Biochemist: The site on Halomonas TusB, a sulfurtransferase complex subunit, mixes greasy side chains with acidic ones. How can a nanobody cover the former without stranding the latter away from water?

The target sequence is: MLHILNQRVDANCATNMLRVVAKSDEVVLIEKAVQACLKPEWTGFEQCKGRVYLLQEDLASRGLIDVAKRQTFSIVDMAGFLALSERHEQCVTWY

The starting nanobody is: EVQLVESGGGVVQPGGSLRLSCVASRISFSIVFMAWYRQTPGNQRDWLATIFPEGFTYYADSVKGRFTVSRDNAKNTVYLQMNSLRPEDTALYYCRDLETKYWGQGTLVTVSS

In silico complex, binder last:
Amino acid sequence: MLHILNQRVDANCATNMLRVVAKSDEVVLIEKAVQACLKPEWTGFEQCKGRVYLLQEDLASRGLIDVAKRQTFSIVDMAGFLALSERHEQCVTWY
Amino acid sequence: EVQLVESGGGVVQPGGSLRLSCVASRISFSIVFMAWYRQTPGNQRDWLATIFPEGFTYYADSVKGRFTVSRDNAKNTVYLQMNSLRPEDTALYYCRDLETKYWGQGTLVTVSS
């Protein structure tokens, strides 16, 4: 399952998402959620280590590309996000 | 079951404009990611544009500045406004619901002088 989060990672929907993320699931952060690159201590990064992706276009619009690269976060552009969605039978949006 | 119906394709001269429509049924449209793709013979479908439920829009570099995606939730419809059309824009155009991954039948756009 692909989990899509568009809210800040301290929102209730992010907490609810982390309760149901399975080991085979992946997470993509879009819109406001890409600001998580400024909070590397967020528990979702450890819980889902290697399975969290930040949308490049939303990082770019917020001036966060360099921050995300320095922190070695996984970044996908829009085409990569769509490809992630195709690798999973189901997608769930958390908002 | 989701049904997607594309329309608005046709023959247009270079530099012309067309507006494509994608009508979606059995989807809660206000929470659905919608994307436009196109396909030429012998090639994979290429992503063109995405509109998020909140109205944010994203474009492939090949169409940025010429194409505009928009939505009308009251009509369960997504539009692709195509301006400054070029012969290389000739393709079968599809819309897709990202979350249910349903493909429409497509609408043909031909750009020729």
């Amino acid at each position: 399952m692909l989990h899509i989060l568009n809210q800040r990672v301290d929102a209730n929907c992010a907490t609810n998402m982390l309760r149901v993320v399975a080991k085979s699931d992946e997470v993509v952060l879009i819109e406001k959620a890409v600001q998580a690159c400024l909070k590397p201590e967020w528990t979702g990064f450890e819980q889902c280590k290697g399975r969290v992706y930040l949308l490049q276009e939303d990082l770019a619009s917020r001036g966060l590309i360099d921050v995300a690269k320095r922190q070695t976060f996984s970044i996908v552009d829009m085409a990569g996000f769509l490809a992630l969605s195709e690798r999973h039978e189901q997608c769930v949006t958390w908002y | 079951e989701v049904q997607l119906v594309e329309s608005g394709g046709g023959v247009v001269q270079p530099g012309g404009s067309l507006r494509l429509s994608c009508v979606a049924s059995r989807i809660s449209f206000s929470i659905v990611f919608m994307a436009w793709y196109r396909q030429t013979p012998g090639n994979q479908r290429d992503w063109l544009a995405t509109i998020f439920p909140e109205g944010f829009t994203y474009y492939a570099d090949s169409v940025k500045g010429r194409f505009t995606v928009s939505r009308d939730n009251a009509k369960n419809t997504v539009y692709l406004q195509m301006n400054s059309l070029r012969p290389e824009d000739t393709a079968l155009y599809y819309c897709r619901d990202l979350e249910t991954k349903y493909w429409g039948q497509g609408t043909l756009v031909t750009v020729s002088s």

Structural biologist: Each trial tests substitutions in the binder against the best design so far, the reference. All structures and effects on binding here are computed predictions, not laboratory measurements.

Biochemist: What happens with Ile31→Val + Tyr58→His?

Structural biologist: Ile31 grazes target Tyr95, while Tyr58 in CDR2 lies against target Leu55, Glu57, Asp58 and Met78, hydrogen-bonding to Asp58. Predicted binding is reduced. No reliable pose emerges, so neither substitution can be singled out.

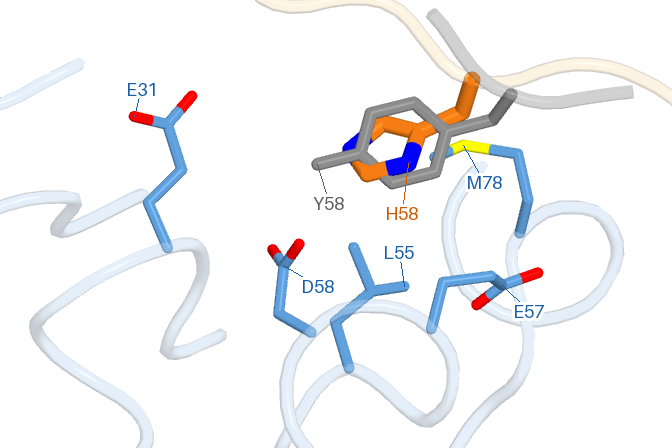
Tyr58→His near target Leu55, Glu57, Asp58 and Met78, with the old side chain gray, the new one orange and target residues blue. Here and below, any dashes link polar atoms that lie close in one sampled model; the text follows the consensus of the predictions, so the two can differ.

Biochemist: And Glu99→Asn, in CDR3?

Structural biologist: Glu99 hydrogen-bonds to target Thr93. Predicted binding is improved, making this the reference. Asn99 bonds to the backbone of target Cys91, and binder Phe52 and Phe56 gain contacts. A neutral amide may suit this strand better than a carboxylate.

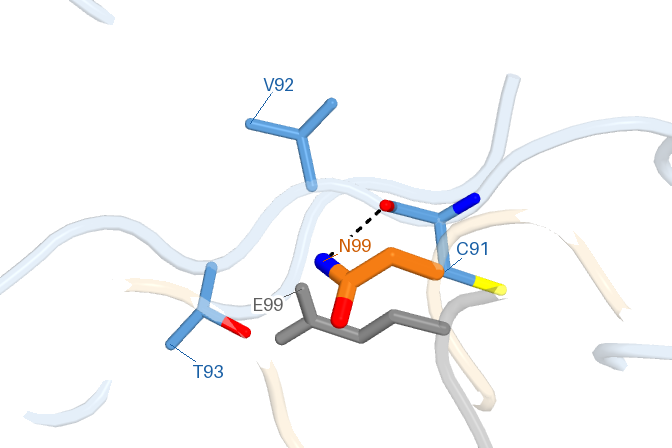
Glu99→Asn beside target Cys91, Val92 and Thr93.

Biochemist: What about Phe56→Ser?

Structural biologist: This CDR2 ring rests on target Asn6 and Glu31. Predicted binding is essentially unchanged, and the reference keeps phenylalanine. Serine hydrogen-bonds to Glu31, perhaps offsetting the lost packing.

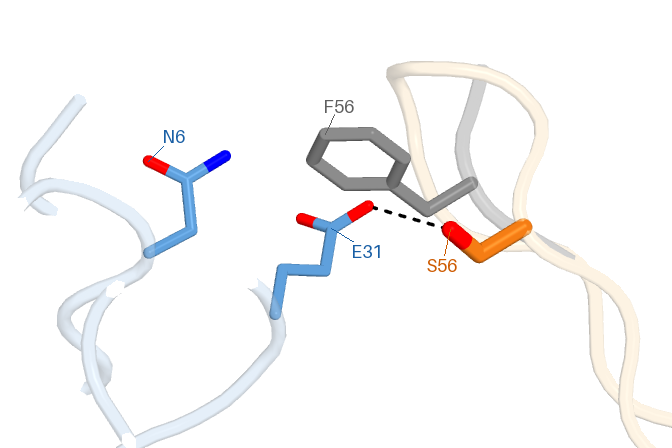
Phe56→Ser beside target Asn6 and Glu31.

Biochemist: How does Ser30→His + Tyr58→Phe fare?

Structural biologist: Ser30 in CDR1 makes a backbone hydrogen bond to target Tyr95, and Tyr58 bonds to target Asp58. Predicted binding is greatly reduced, with no dependable pose. Phenylalanine lacks tyrosine's hydroxyl, which may matter, but the histidine could also be responsible.

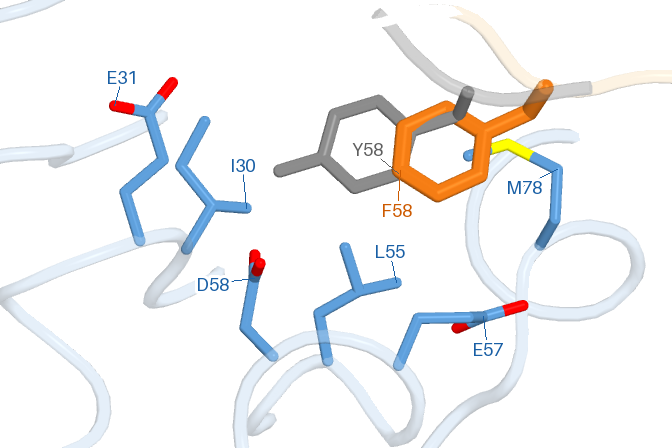
Tyr58→Phe near target Glu31, Leu55, Asp58 and Met78.

Biochemist: And Tyr58→Met + Lys101→Ser?

Structural biologist: Tyr58 has those same contacts, while Lys101 in CDR3 hydrogen-bonds to the target backbone at Ser85 and His88. The pair greatly reduces predicted binding. The binder cannot be placed with confidence, plausibly because polar anchors disappear from both loops.

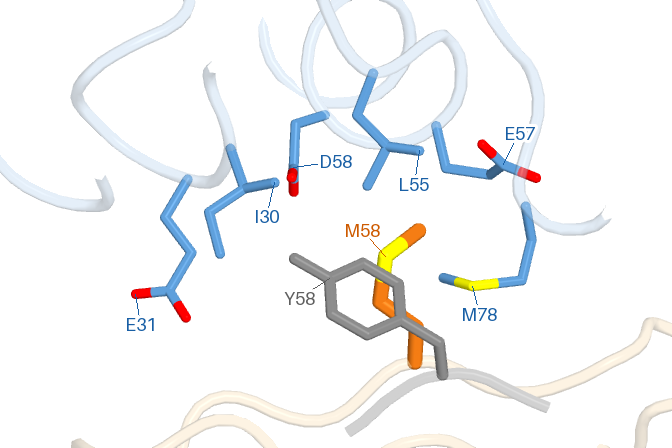
Tyr58→Met near target Leu55, Glu57, Asp58 and Met78.

Biochemist: What does Phe52→Ser + Asn99→Asp do?

Structural biologist: Phe52 in CDR2 sits against target Ile4, Ile30 and Phe81, and Asn99 bonds to target Cys91. Predicted binding is sharply reduced. Without a trustworthy pose, I can only suspect lost hydrophobic packing, the restored negative charge, or both.

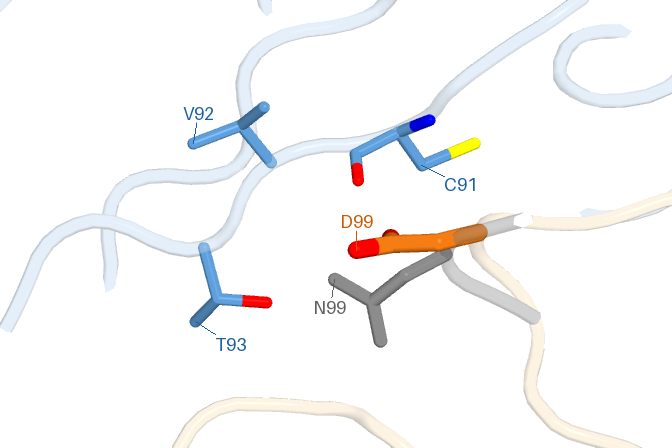
Asn99→Asp laid onto the earlier design's pose, beside target Cys91, Val92 and Thr93.

Biochemist: What about Phe33→Ile + Pro53→Val?

Structural biologist: Phe33 in CDR1 contacts target Ile4, Phe81 and Cys91, and Pro53 in CDR2 meets target Tyr95. Predicted binding is greatly improved, and both substitutions enter the reference. Ile33 only brushes target Ile4 and Thr93, whereas Val53 covers Thr93 as well as Tyr95. Less bulk and a freer backbone may let the loops settle against this surface, though this trial cannot divide the credit.

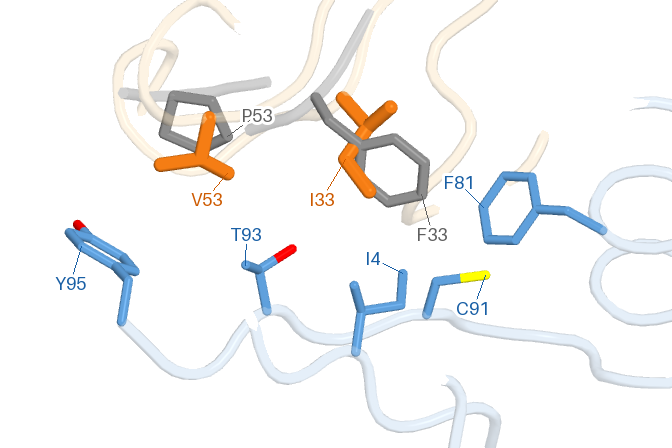
Phe33→Ile + Pro53→Val among target Ile4, Phe81, Cys91, Thr93 and Tyr95.

Biochemist: And Glu54→Gly?

Structural biologist: Glu54 in CDR2 hydrogen-bonds to target Asn6 and leans on Tyr95. Here predicted binding is reduced. Glycine merely skims target Glu31, and binder Tyr58 loses a hydrogen bond that it makes to Glu31 in the reference. The missing side chain probably costs both direct contacts and loop stability.

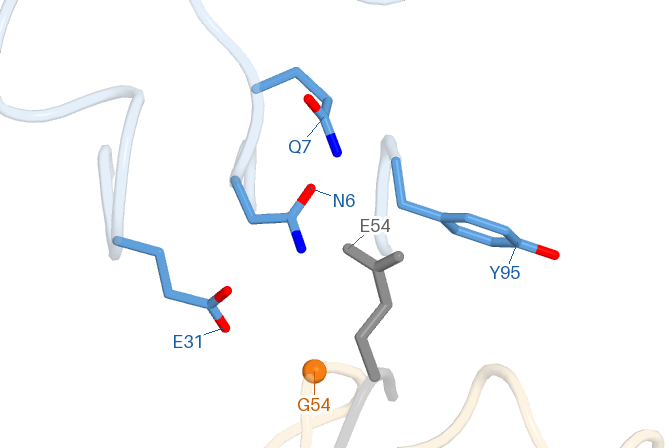
Glu54→Gly near target Asn6, Gln7, Glu31 and Tyr95.

Biochemist: What comes of Ser28→Asp?

Structural biologist: Ser28 in CDR1 has no lasting contact with the target. Predicted binding is reduced. Aspartate makes none either, so contacts do not explain the result.

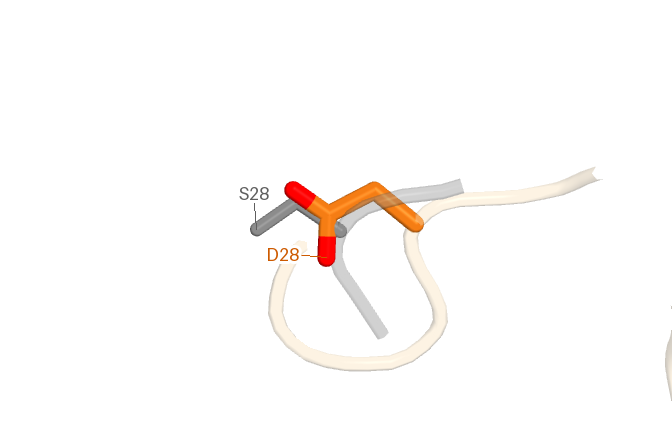
Ser28→Asp, with no target residue close enough to draw.

Biochemist: And Thr50→Tyr + Lys101→Gln?

Structural biologist: Thr50 in CDR2 touches target Met78, and Lys101 holds the target backbone at Ser85 and His88. There is a large reduction in predicted binding. The binder adopts a different pose, with Tyr50 on target Val20 and Trp94 and Gln101 disengaged. Crowding by tyrosine or loss of the lysine's bonds could be responsible.

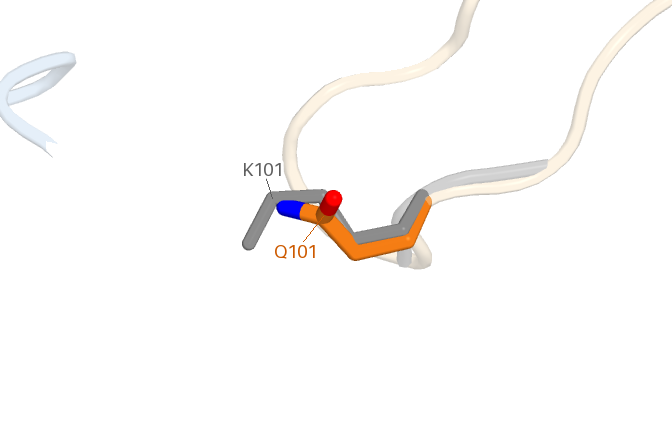
Lys101→Gln with the old binder laid onto the new pose and no target residue close enough to draw.

Biochemist: How about Thr57→Ala?

Structural biologist: Thr57 lies in CDR2 without consistently touching the target. This reduces predicted binding. Alanine also lacks a partner, but binder Tyr58 loses its bond to target Glu31, and binder Glu54 now sits near that like charge. Threonine may support the loop's shape.

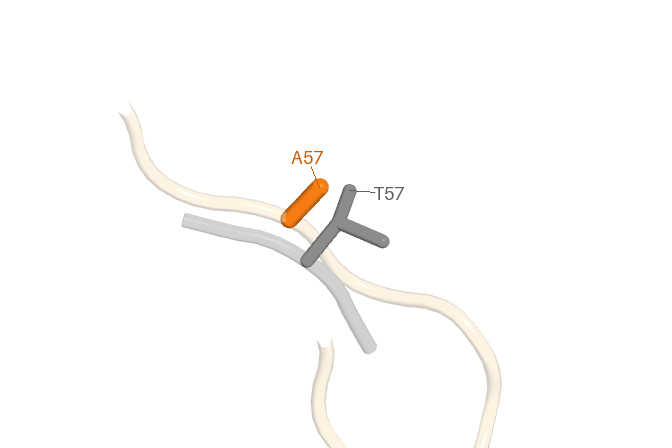
Thr57→Ala, with no target residue near enough to show.

Biochemist: What does Lys101→Leu do?

Structural biologist: Lysine lies against target Ser85 and bonds to the backbone there and at His88. Predicted binding is greatly reduced. Leucine only grazes target Glu89, and binder Asn99 loses its backbone-to-backbone bond with target Cys91. A hydrocarbon side chain cannot donate hydrogen bonds, so this single substitution suggests that lysine anchors CDR3 near the end of the target helix.

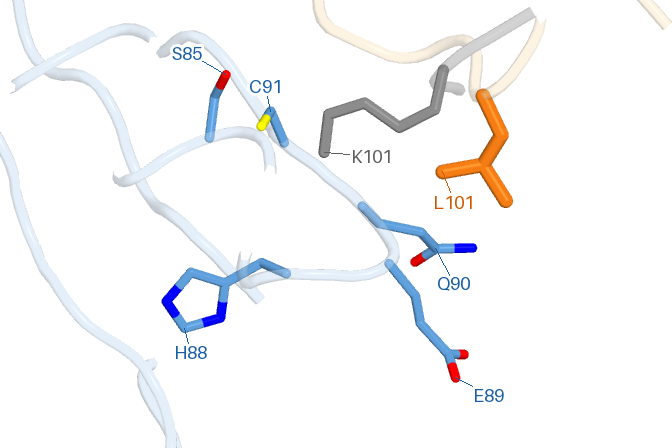
Lys101→Leu beside target Ser85, His88, Glu89 and Cys91.

Biochemist: And Val53→Pro + Phe56→Arg?

Structural biologist: Val53 covers target Thr93 and Tyr95, and Phe56 covers target Asn6 and Glu31. Predicted binding is reduced. Arg56 forms a salt bridge with Glu31, but Pro53 has no stable contact and binder Glu54 loses its bond to Asn6. The charge pair apparently cannot make up for those losses.

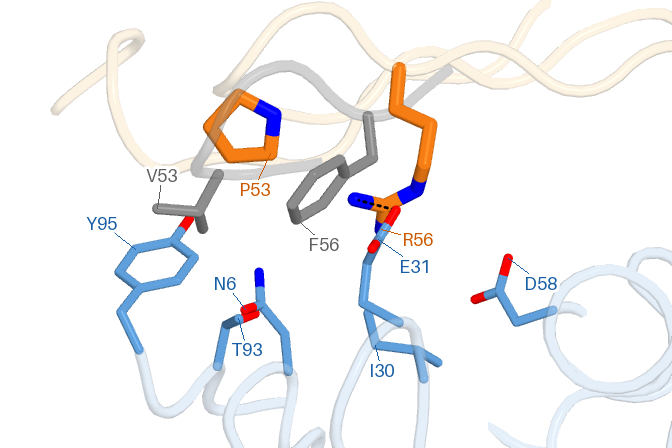
Val53→Pro + Phe56→Arg near target Asn6, Glu31, Thr93 and Tyr95.

Biochemist: What about Phe52→Trp?

Structural biologist: In this reference, Phe52 nestles against target Ile30, Met78 and Phe81. With tryptophan, predicted binding is reduced. It keeps those partners and adds target Glu31, but binder Tyr58 loses its Glu31 bond and binder Val53 leaves target Thr93. The larger ring probably displaces its neighbours.

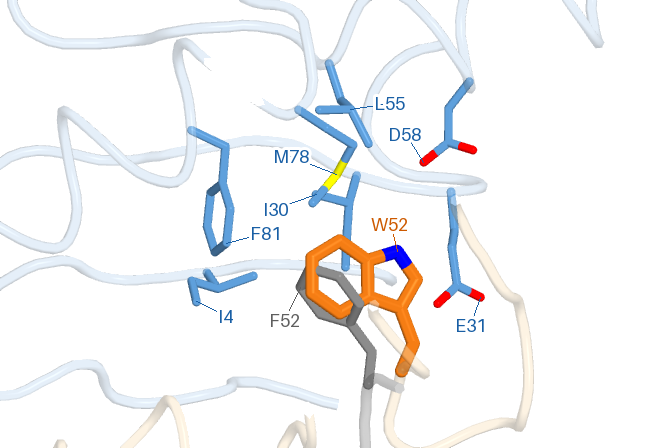
Phe52→Trp among target Ile30, Glu31, Met78 and Phe81.

Biochemist: And Phe52→Tyr?

Structural biologist: Phenylalanine starts on that same hydrophobic patch. Predicted binding is greatly reduced. The pose shifts, with tyrosine lying against target Glu31 and Asp58 and hydrogen-bonding to the latter, while binder Val53 loses target Thr93 and Tyr95. The hydroxyl's need for a polar partner may draw the ring off the patch.

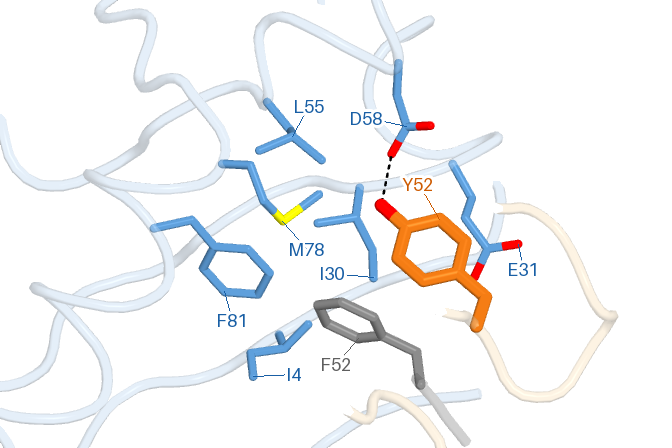
Phe52→Tyr near target Ile30, Glu31, Asp58 and Phe81.

Biochemist: How does Phe52→Trp + Asn99→Ser fare?

Structural biologist: Phe52 occupies the patch, and Asn99 pairs backbone to backbone with target Cys91. Together the substitutions reduce predicted binding. Trp52 meets target Ile4, Ile30 and Thr93, while Ser99 only brushes target Glu89, Gln90 and Cys91. Binder Val53 and Tyr58 lose the same contacts as with tryptophan alone, so ring size may again be the cause, leaving serine's role unclear.

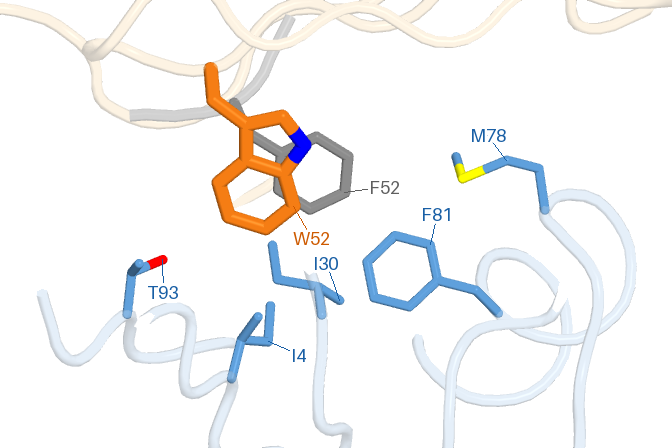
Phe52→Trp among target Ile4, Ile30, Met78, Phe81 and Thr93.

Biochemist: Which design is best overall?

Structural biologist: The one carrying Phe33→Ile + Pro53→Val + Glu99→Asn. Its predicted binding is greatly improved over the start, although the modelled interface is only moderately confident.

Its sequence is: EVQLVESGGGVVQPGGSLRLSCVASRISFSIVIMAWYRQTPGNQRDWLATIFVEGFTYYADSVKGRFTVSRDNAKNTVYLQMNSLRPEDTALYYCRDLNTKYWGQGTLVTVSS

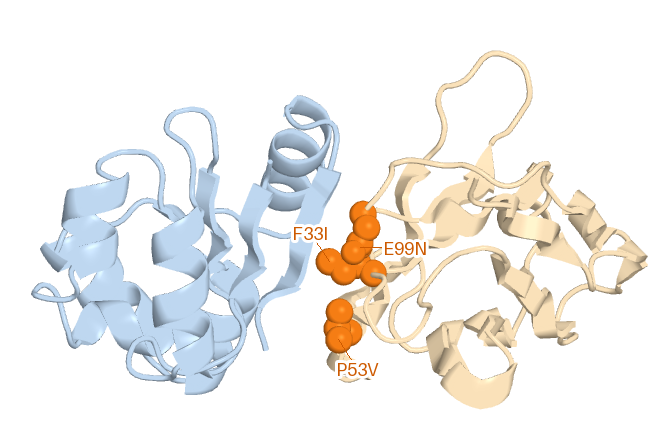
The whole final complex, with the target pale blue, the binder pale orange and side chains that differ from the start as orange spheres.

Biochemist: So what does this target want from a binder?

Structural biologist: The predictions favor a snug hydrophobic centre. Binder Phe52 covers target Ile30, Met78 and Phe81, with binder Thr50 and framework Trp47 also on Met78. They favor Ile33 together with Val53 in the binder, the valine reaching target Thr93 and Tyr95.

Around that centre, they favor well-placed polar partners: binder Glu54 for target Asn6, Asn99 for the backbone of target Cys91, and Lys101 for the target backbone at Ser85 and His88. Binder Tyr58 serves target Glu31 and Asp58, though it is never substituted alone, and binder Arg96 forms a salt bridge with target Glu86 that no trial probes. Binder position 56 tolerates serine.

They disfavor a larger or hydroxylated ring at binder position 52, glycine at 54 and losing the lysine at 101. Even Ser28→Asp and Thr57→Ala, away from direct contact, reduce predicted binding.